The starting design was a 125-residue nanobody directed at an SH3 domain-containing protein from Chryseobacterium. All structures here were computed rather than measured, and every verdict on binding came from a predicted score for the interface.

Target sequence: MKYIYPKESNTNFIIQDSDGFTNLRKEKNSSSQILQKINTGEQVEVLDQNGDWWLVVSKEGKKGYVHKSRIKSE

Starting nanobody: QVQLVESGGGVVQPGRSLRLSCAASGSLSGIDLIGWYRQAPGKQRELVASIYIGNDSRNYADSVKGRFTISRDNSKNTMYLQMNSLKPEDTAVYYCYALYLEDISDGQVKIYRYWGQGTQVTVSS

Predicted complex (target, then binder):
């Protein structure tokens, strides 16, 4: 067998924010353009964990930055 | 389409080292992230180490920081995990992982995930 087909959302990272959601942003700061909102409990694909703003991809396929304090590893 | 094949697993004593290799049988051109996951019996699969290709940023699970080193050799289409100071807690099946992001439009991407078959690492005295 050449492939083991993993689950579609095989990631250990979920959004956790007391507001019920966090903003996915275009740049590594809290004043940059909001690309979308990501609800608490949604999984994200984490690409880069360098610094305080992590580069992620949402389930909708949007790539952007989320502050690491809103991301939990499960 | 990319196929990944791991090698280098085995049984070793605590404190010893192993080097895992992951050979890609397709082009890694355009791959956005490469890495290693591991899964011990009865546990969830966990990220061990990764490289974000765009800026060569390396990320490690806290449990392996300072002991494991991820690297790659673009000329051989291969990535490696150097595992030093192995502990019984490192016992798991280790999976090579690659992620390709296809640009669709206007900041939208489609995620393609590629997994190897896994290689067993057992750390036992």
């Amino acid at each position: 067998m050449k492939y083991i087909y993993p689950k579609e959302s095989n990631t250990n990272f979920i959004i956790q924010d007391s507001d019920g959601f966090t903003n996915l942003r275009k740049e590594k700061n809290s004043s940059s353009q909001i690309l979308q909102k990501i609800n608490t409990g949604e999984q994200v694909e984490v690409l880069d964990q360098n610094g305080d703003w992590w580069l992620v991809v949402s389930k909708e396929g949007k790539k952007g930055y989320v502050h690491k304090s809103r991301i939990k590893s499960e | 389409q990319v196929q990944l094949v791991e090698s280098g697993g085995g049984v070793v004593q605590p404190g010893r080292s192993l080097r895992l290799s992951c050979a890609a049988s397709g082009s890694l051109s355009g791959i956005d992230l490469i890495g290693w996951y591991r899964q011990a019996p009865g546990k969830q699969r966990e990220l061990v180490a990764s490289i974000y290709i765009g800026n060569d940023s390396r990320n490690y699970a806290d449990s392996v920081k300072g002991r494991f080193t991820i690297s790659r050799d673009n000329s051989k289409n291969t990535m490696y995990l150097q595992m030093n100071s192995l502990k019984p807690e490192d016992t798991a099946v280790y999976y090579c992982y690659a992620l390709y992001l296809e640009d669709i439009s206007d900041g939208q991407v489609k995620i393609y995930r590629y997994w190897g078959q896994g290689t067993q690492v057992t750390v036992s005295s």

Residues are numbered sequentially along each chain, not by an antibody scheme. The nanobody lay against the target's strands and neighboring loops. In CDR1, Leu33 rested on the target's Leu47. In CDR2, Tyr52 covered the target's Leu47, Asp48 and Leu55, while Asn55 and Ser57 hydrogen-bonded to Asp48 and Asn59 to the backbone of Gln49. CDR3 ran from the target's Glu45, which formed a salt bridge with the binder's Arg113, across Val57 to the stretch around Gly61. Framework residues met the target's N-terminal region.

Step 1 combined S57K in CDR2 with L99F in CDR3, and the variant scored far below the starting design. Ser57 had hydrogen-bonded to the target's Asp48, and Leu99 had rested against Glu45. No reliable binding pose emerged for the variant. Lysine might seem a natural partner for aspartate, but both new side chains were larger, and either could have crowded the interface. Neither was kept.

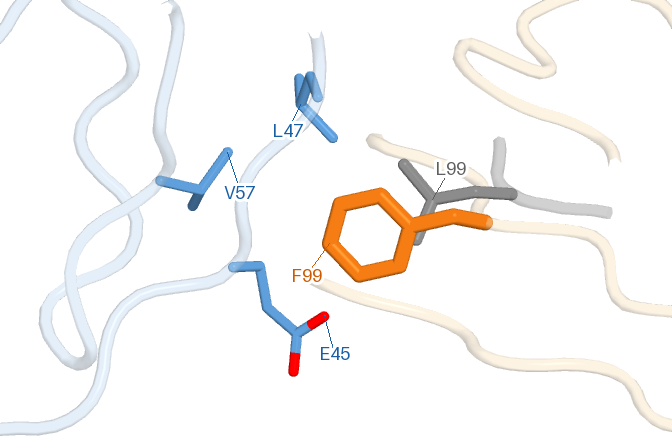
L99F beside the target's Glu45, Leu47 and Val57, with the old side chain gray, the new one orange and target residues blue. Here and below, any dashes link polar atoms that lie close in one sampled model; some don't hold up in repeat predictions, and the text doesn't count them.

Step 2 introduced Y97E in CDR3, which was expected to leave affinity about the same. Tyr97 had hydrogen-bonded to the target's Glu45, whereas glutamate found no lasting partner. Other contacts shifted in both directions, including a new backbone hydrogen bond between the binder's Gly107 and the target's Lys63. The tyrosine's bond appeared dispensable, but the starting design remained the current lead.

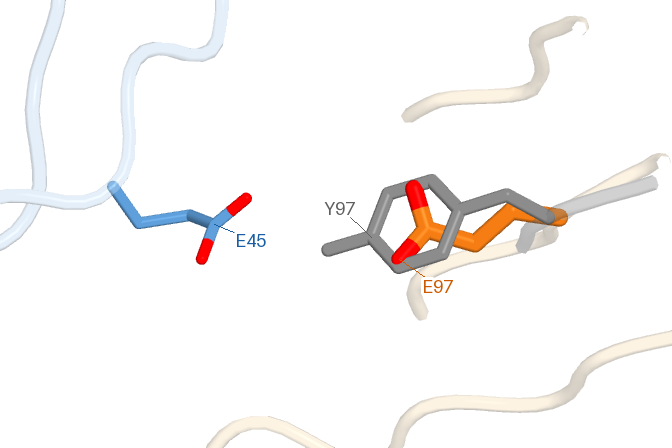
Y97E near the target's Glu45.

With G107F in step 3, the nanobody was expected to be a stronger binder. Gly107, in CDR3, had only grazed the target's Gly61, Lys62 and Lys63. Phenylalanine lay against Lys26 and Leu35, and its backbone hydrogen-bonded to that of Lys63, although the binder's Val109 stopped packing against Gly61. An aromatic ring suits both a leucine and the hydrocarbon stem of a lysine. Since the backbone bond had appeared in step 2 without benefit, this packing was the likelier source of the gain. The variant became the current lead.

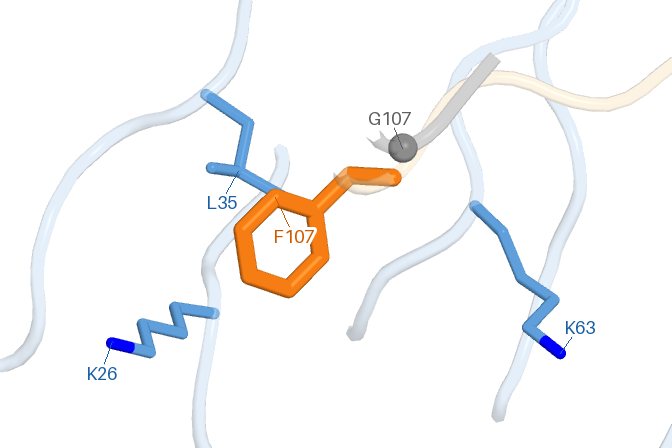
G107F with the target's Lys26, Leu35 and Lys63.

The CDR1 edit L33G, in step 4, was expected to reduce affinity. Leu33 had sat on the target's Leu47, and glycine had no side chain to offer. The binder's Leu101 also came away from Leu47 and Val57, and Gln108 from Lys62, while new contacts formed with the target's Asn10 and Lys63. Uncovering a hydrophobic patch, and perhaps loosening the loop, plausibly explained the decline. Leu33 stayed.

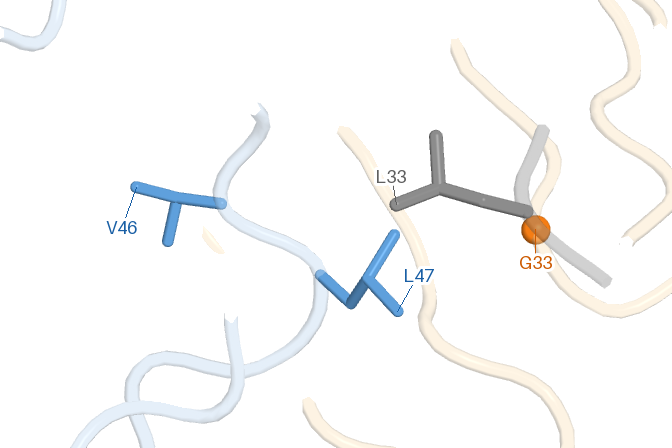
L33G next to the target's Val46 and Leu47.

Step 5 paired two CDR3 edits, L99I and D103Y, and the result scored above the current lead. Isoleucine leaned on the target's Glu45 as leucine had. Asp103 had lacked a consistent partner, but tyrosine both packed against and hydrogen-bonded to the target's Lys63. The binder's Val109 also reached Lys63, while Leu101 left Leu47 and Val57. Tyrosine can meet a lysine's stem with its ring and the charged tip with its hydroxyl, which made D103Y the more visible explanation, though neither edit was tested alone. Both were carried forward.

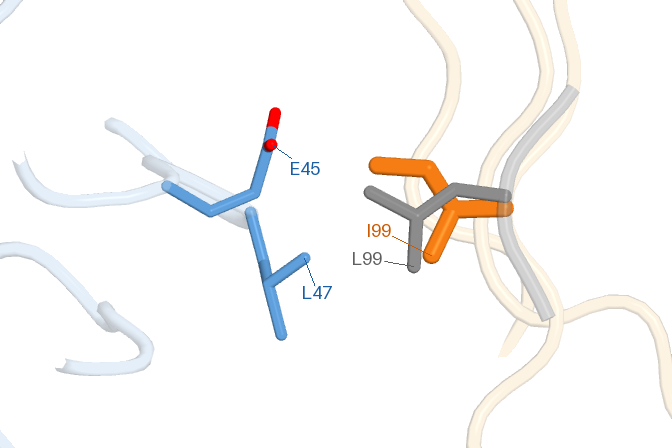
L99I beside the target's Glu45 and Leu47.

In step 6, S57L together with I111Q was expected to give a much weaker binder. Ser57 had bonded to the target's Asp48, and Ile111 in CDR3 had lain against Glu45 and Val57. The variant could not be placed on the target with confidence. Leucine's side chain cannot hydrogen-bond to a carboxylate, and glutamine is a polar substitute beside a valine, so either edit or both could have been responsible. The pair was dropped.

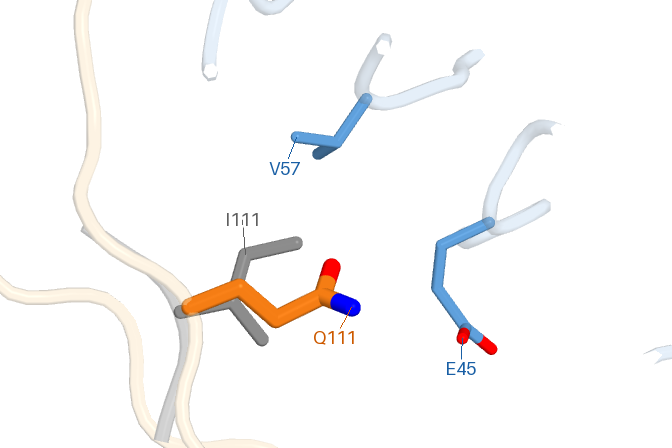
I111Q with the target's Glu45 and Val57.

Step 7 made the CDR2 edit N55I, which scored about level with the current lead. The hydrogen bond from Asn55 to the target's Asp48 disappeared, and isoleucine only brushed that residue. Elsewhere, the framework's Gln44 picked up a contact with the target's Glu74. The bond seemed to add little, perhaps because Asp48 still had the binder's Ser57 as a partner. The edit was not adopted.

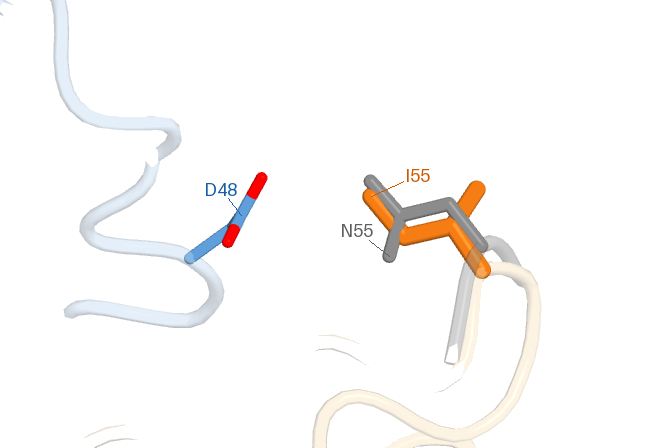
N55I near the target's Asp48.

Y52D, the edit in step 8, was expected to reduce affinity sharply. In the current lead, Tyr52 of CDR2 spread over the target's Leu47, Asp48 and Leu55 and hydrogen-bonded to Lys63. With aspartate there, the prediction produced no trustworthy pose. The edit removed a broad ring from two leucines and put a negative charge near Asp48, and both effects probably hurt. Because it was a lone edit, the loss could be assigned to position 52, and tyrosine was retained.

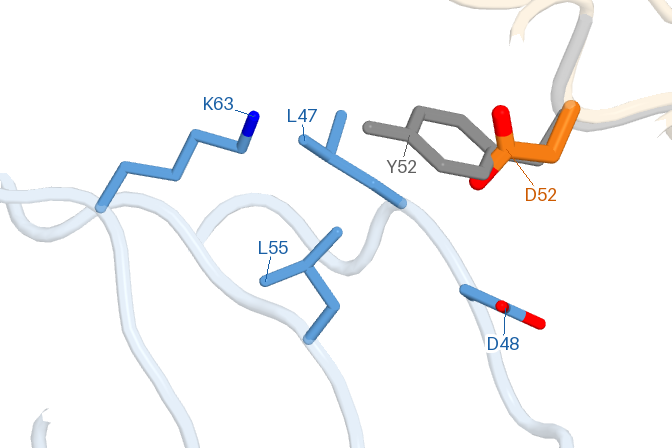
Y52D laid onto the earlier design's pose, with the target's Leu47, Asp48, Leu55 and Lys63.

For step 9, CDR2 received S57N, and predicted affinity was essentially unchanged. Asparagine preserved the hydrogen bond to the target's Asp48 and added a contact with Asn50. A compact hydrogen-bond donor thus seemed to fit here, whereas the bulkier lysine and leucine had been tried only alongside other edits. The current lead kept serine.

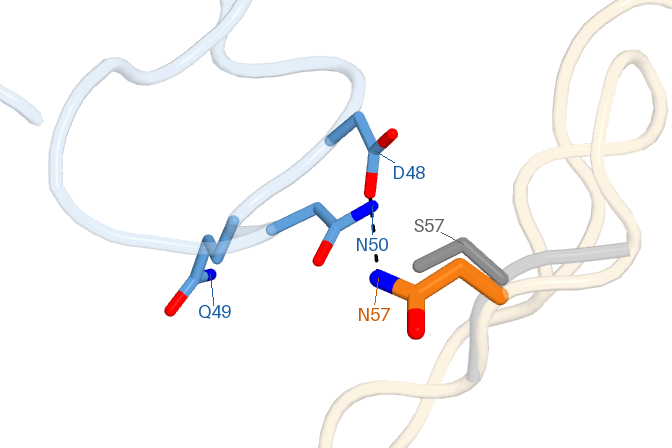
S57N among the target's Asp48, Gln49 and Asn50.

The I111M variant of step 10 was expected to bind about as well as the current lead. Methionine touched the target's Glu45 and Val57 just as isoleucine had, and the binder's Val109 regained its packing against Gly61. One hydrophobic side chain apparently stood in for another, and the edit was set aside.

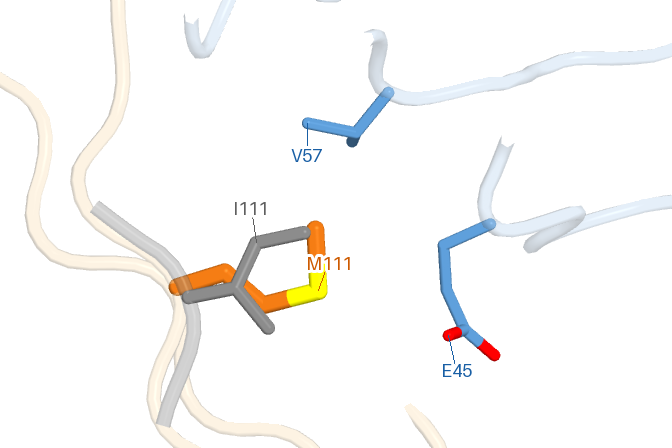
I111M against the target's Glu45 and Val57.

Step 11 tested F107Y, which scored on a par with the current lead. Tyrosine reproduced the packing on the target's Lys26 and Leu35 and the backbone bond to Lys63. Its hydroxyl gained no partner on the target, suggesting that the ring did the work. Phe107 remained.

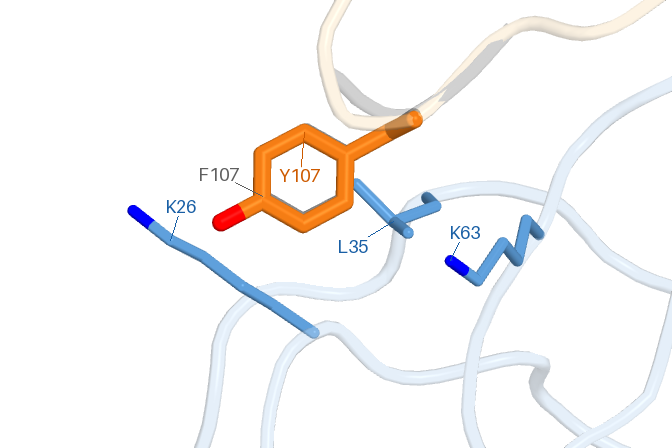
F107Y with the target's Lys26, Leu35 and Lys63.

I111V followed in step 12 and was expected neither to enhance nor to reduce affinity. The shorter valine still met the target's Val57 but no longer reached Glu45. Isoleucine, methionine and valine all shared the Val57 contact, so that was probably the more useful one at this position. The current lead was unchanged.

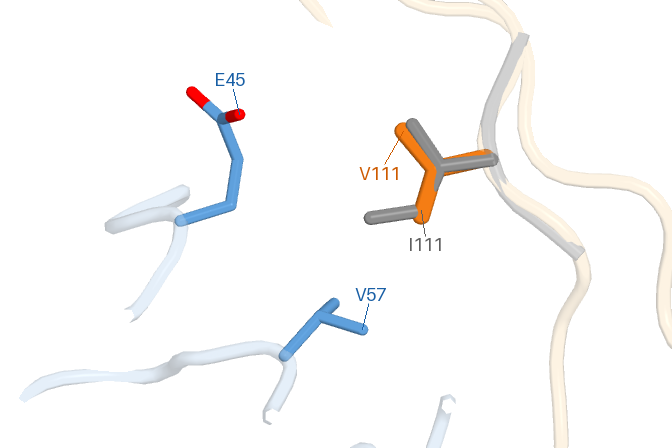
I111V beside the target's Glu45 and Val57.

Step 13 brought Y103T and V109I into CDR3, and this design scored far below the current lead. Threonine lost both the packing and the hydrogen bond that Tyr103 had made with the target's Lys63. Ile109 kept the backbone bond to Gly61 and the contact with Lys63, but lost Val57. The disturbance spread: the binder's Phe107 gave up Lys26 and its backbone bond to Lys63, and Gln108 lost a hydrogen bond to Lys62. These loop residues seemed to support one another, although the damage could not be divided between the edits. Both were discarded.

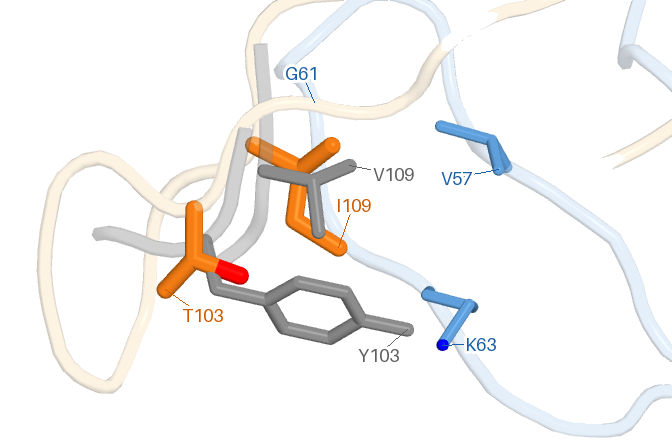
V109I and Y103T with the target's Val57, Gly61 and Lys63.

In step 14, N55Y left the expected binding strength about where it was. Tyrosine packed against the target's Asp48 instead of hydrogen-bonding to it, and formed a hydrogen bond with Tyr65. Together with N55I, this suggested a permissive position where a new contact need not bring a net gain. Asn55 was kept.

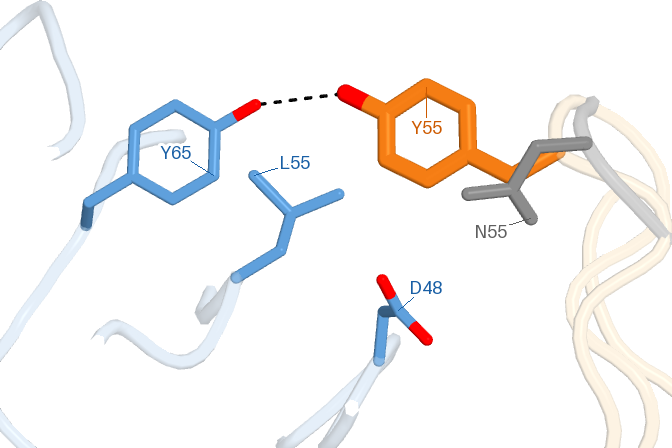
N55Y with the target's Asp48, Leu55 and Tyr65.

Step 15 tried K110R in CDR3, and the variant scored much the same as the current lead. Neither lysine nor arginine made a persistent contact with the target. Exchanging one positive side chain for another off the contact surface would be expected to matter little, and the edit was not taken up.

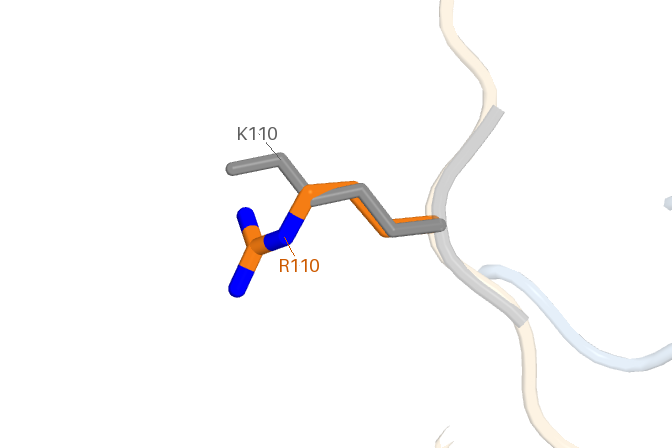
K110R, with no target residue close enough to be drawn.

The combination of N59I and F107W, in step 16, was expected to yield a weaker binder. In CDR2, isoleucine still touched the target's Gln49 but could not make the hydrogen bond from Asn59 to its backbone. Tryptophan kept Leu35 and the backbone bond to Lys63 but lost Lys26, and the binder's Ile111 slipped off Val57. The missing bond, a poorer fit of the larger ring, or both might have accounted for the result. Neither edit was retained.

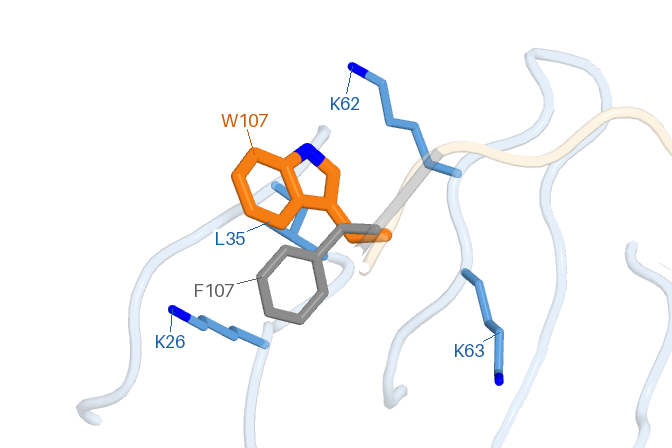
F107W with the target's Lys26, Leu35, Lys62 and Lys63.

The best design overall was therefore the one from step 5, carrying L99I, D103Y and G107F. It scored far above the starting nanobody, and its interface was predicted with confidence.

Final nanobody: QVQLVESGGGVVQPGRSLRLSCAASGSLSGIDLIGWYRQAPGKQRELVASIYIGNDSRNYADSVKGRFTISRDNSKNTMYLQMNSLKPEDTAVYYCYAIYLEYISDFQVKIYRYWGQGTQVTVSS

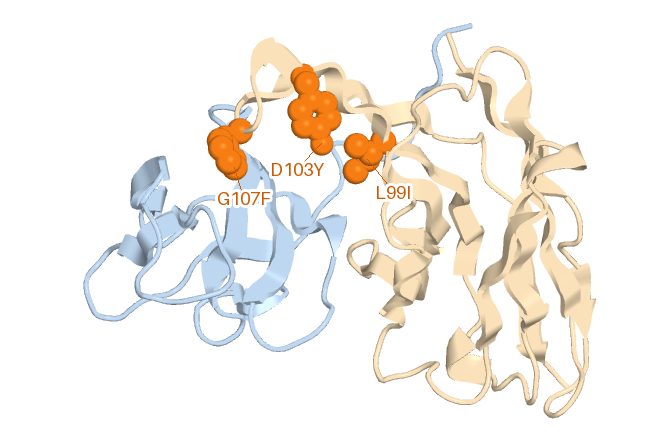
The whole final complex, with the target pale blue, the binder pale orange and the side chains that differ from the start as orange spheres.

For this target, the predictions favored hydrophobic cover for its Leu47 and Leu55, with the binder's Tyr52 spanning both and Leu33 adding to Leu47. They also favored phenylalanine or tyrosine at binder position 107, against the target's Lys26 and Leu35. The best design held the target's Lys63 with Tyr103 and Val109, backed by main-chain hydrogen bonds from positions 107 and 109 to Lys63 and Gly61. Position 111 accepted isoleucine, methionine or valine against the target's Val57, and position 57 accepted serine or asparagine bonded to Asp48. The binder's Asn59 bond to Gln49 and the Arg113 salt bridge to Glu45 were present in both the starting and final designs, but neither was tested alone. Binder positions 55, 97 and 110 tolerated the edits tried.

The clearest things to avoid, by these predictions, were aspartate at binder position 52 and glycine at 33. The pairs S57K with L99F, S57L with I111Q, Y103T with V109I, and N59I with F107W were also disfavored, without either member being singled out. Overall, the predictions favored preserving the existing hydrophobic contacts and adding aromatic rings where CDR3 passed the target's Lys26, Leu35 and Lys63.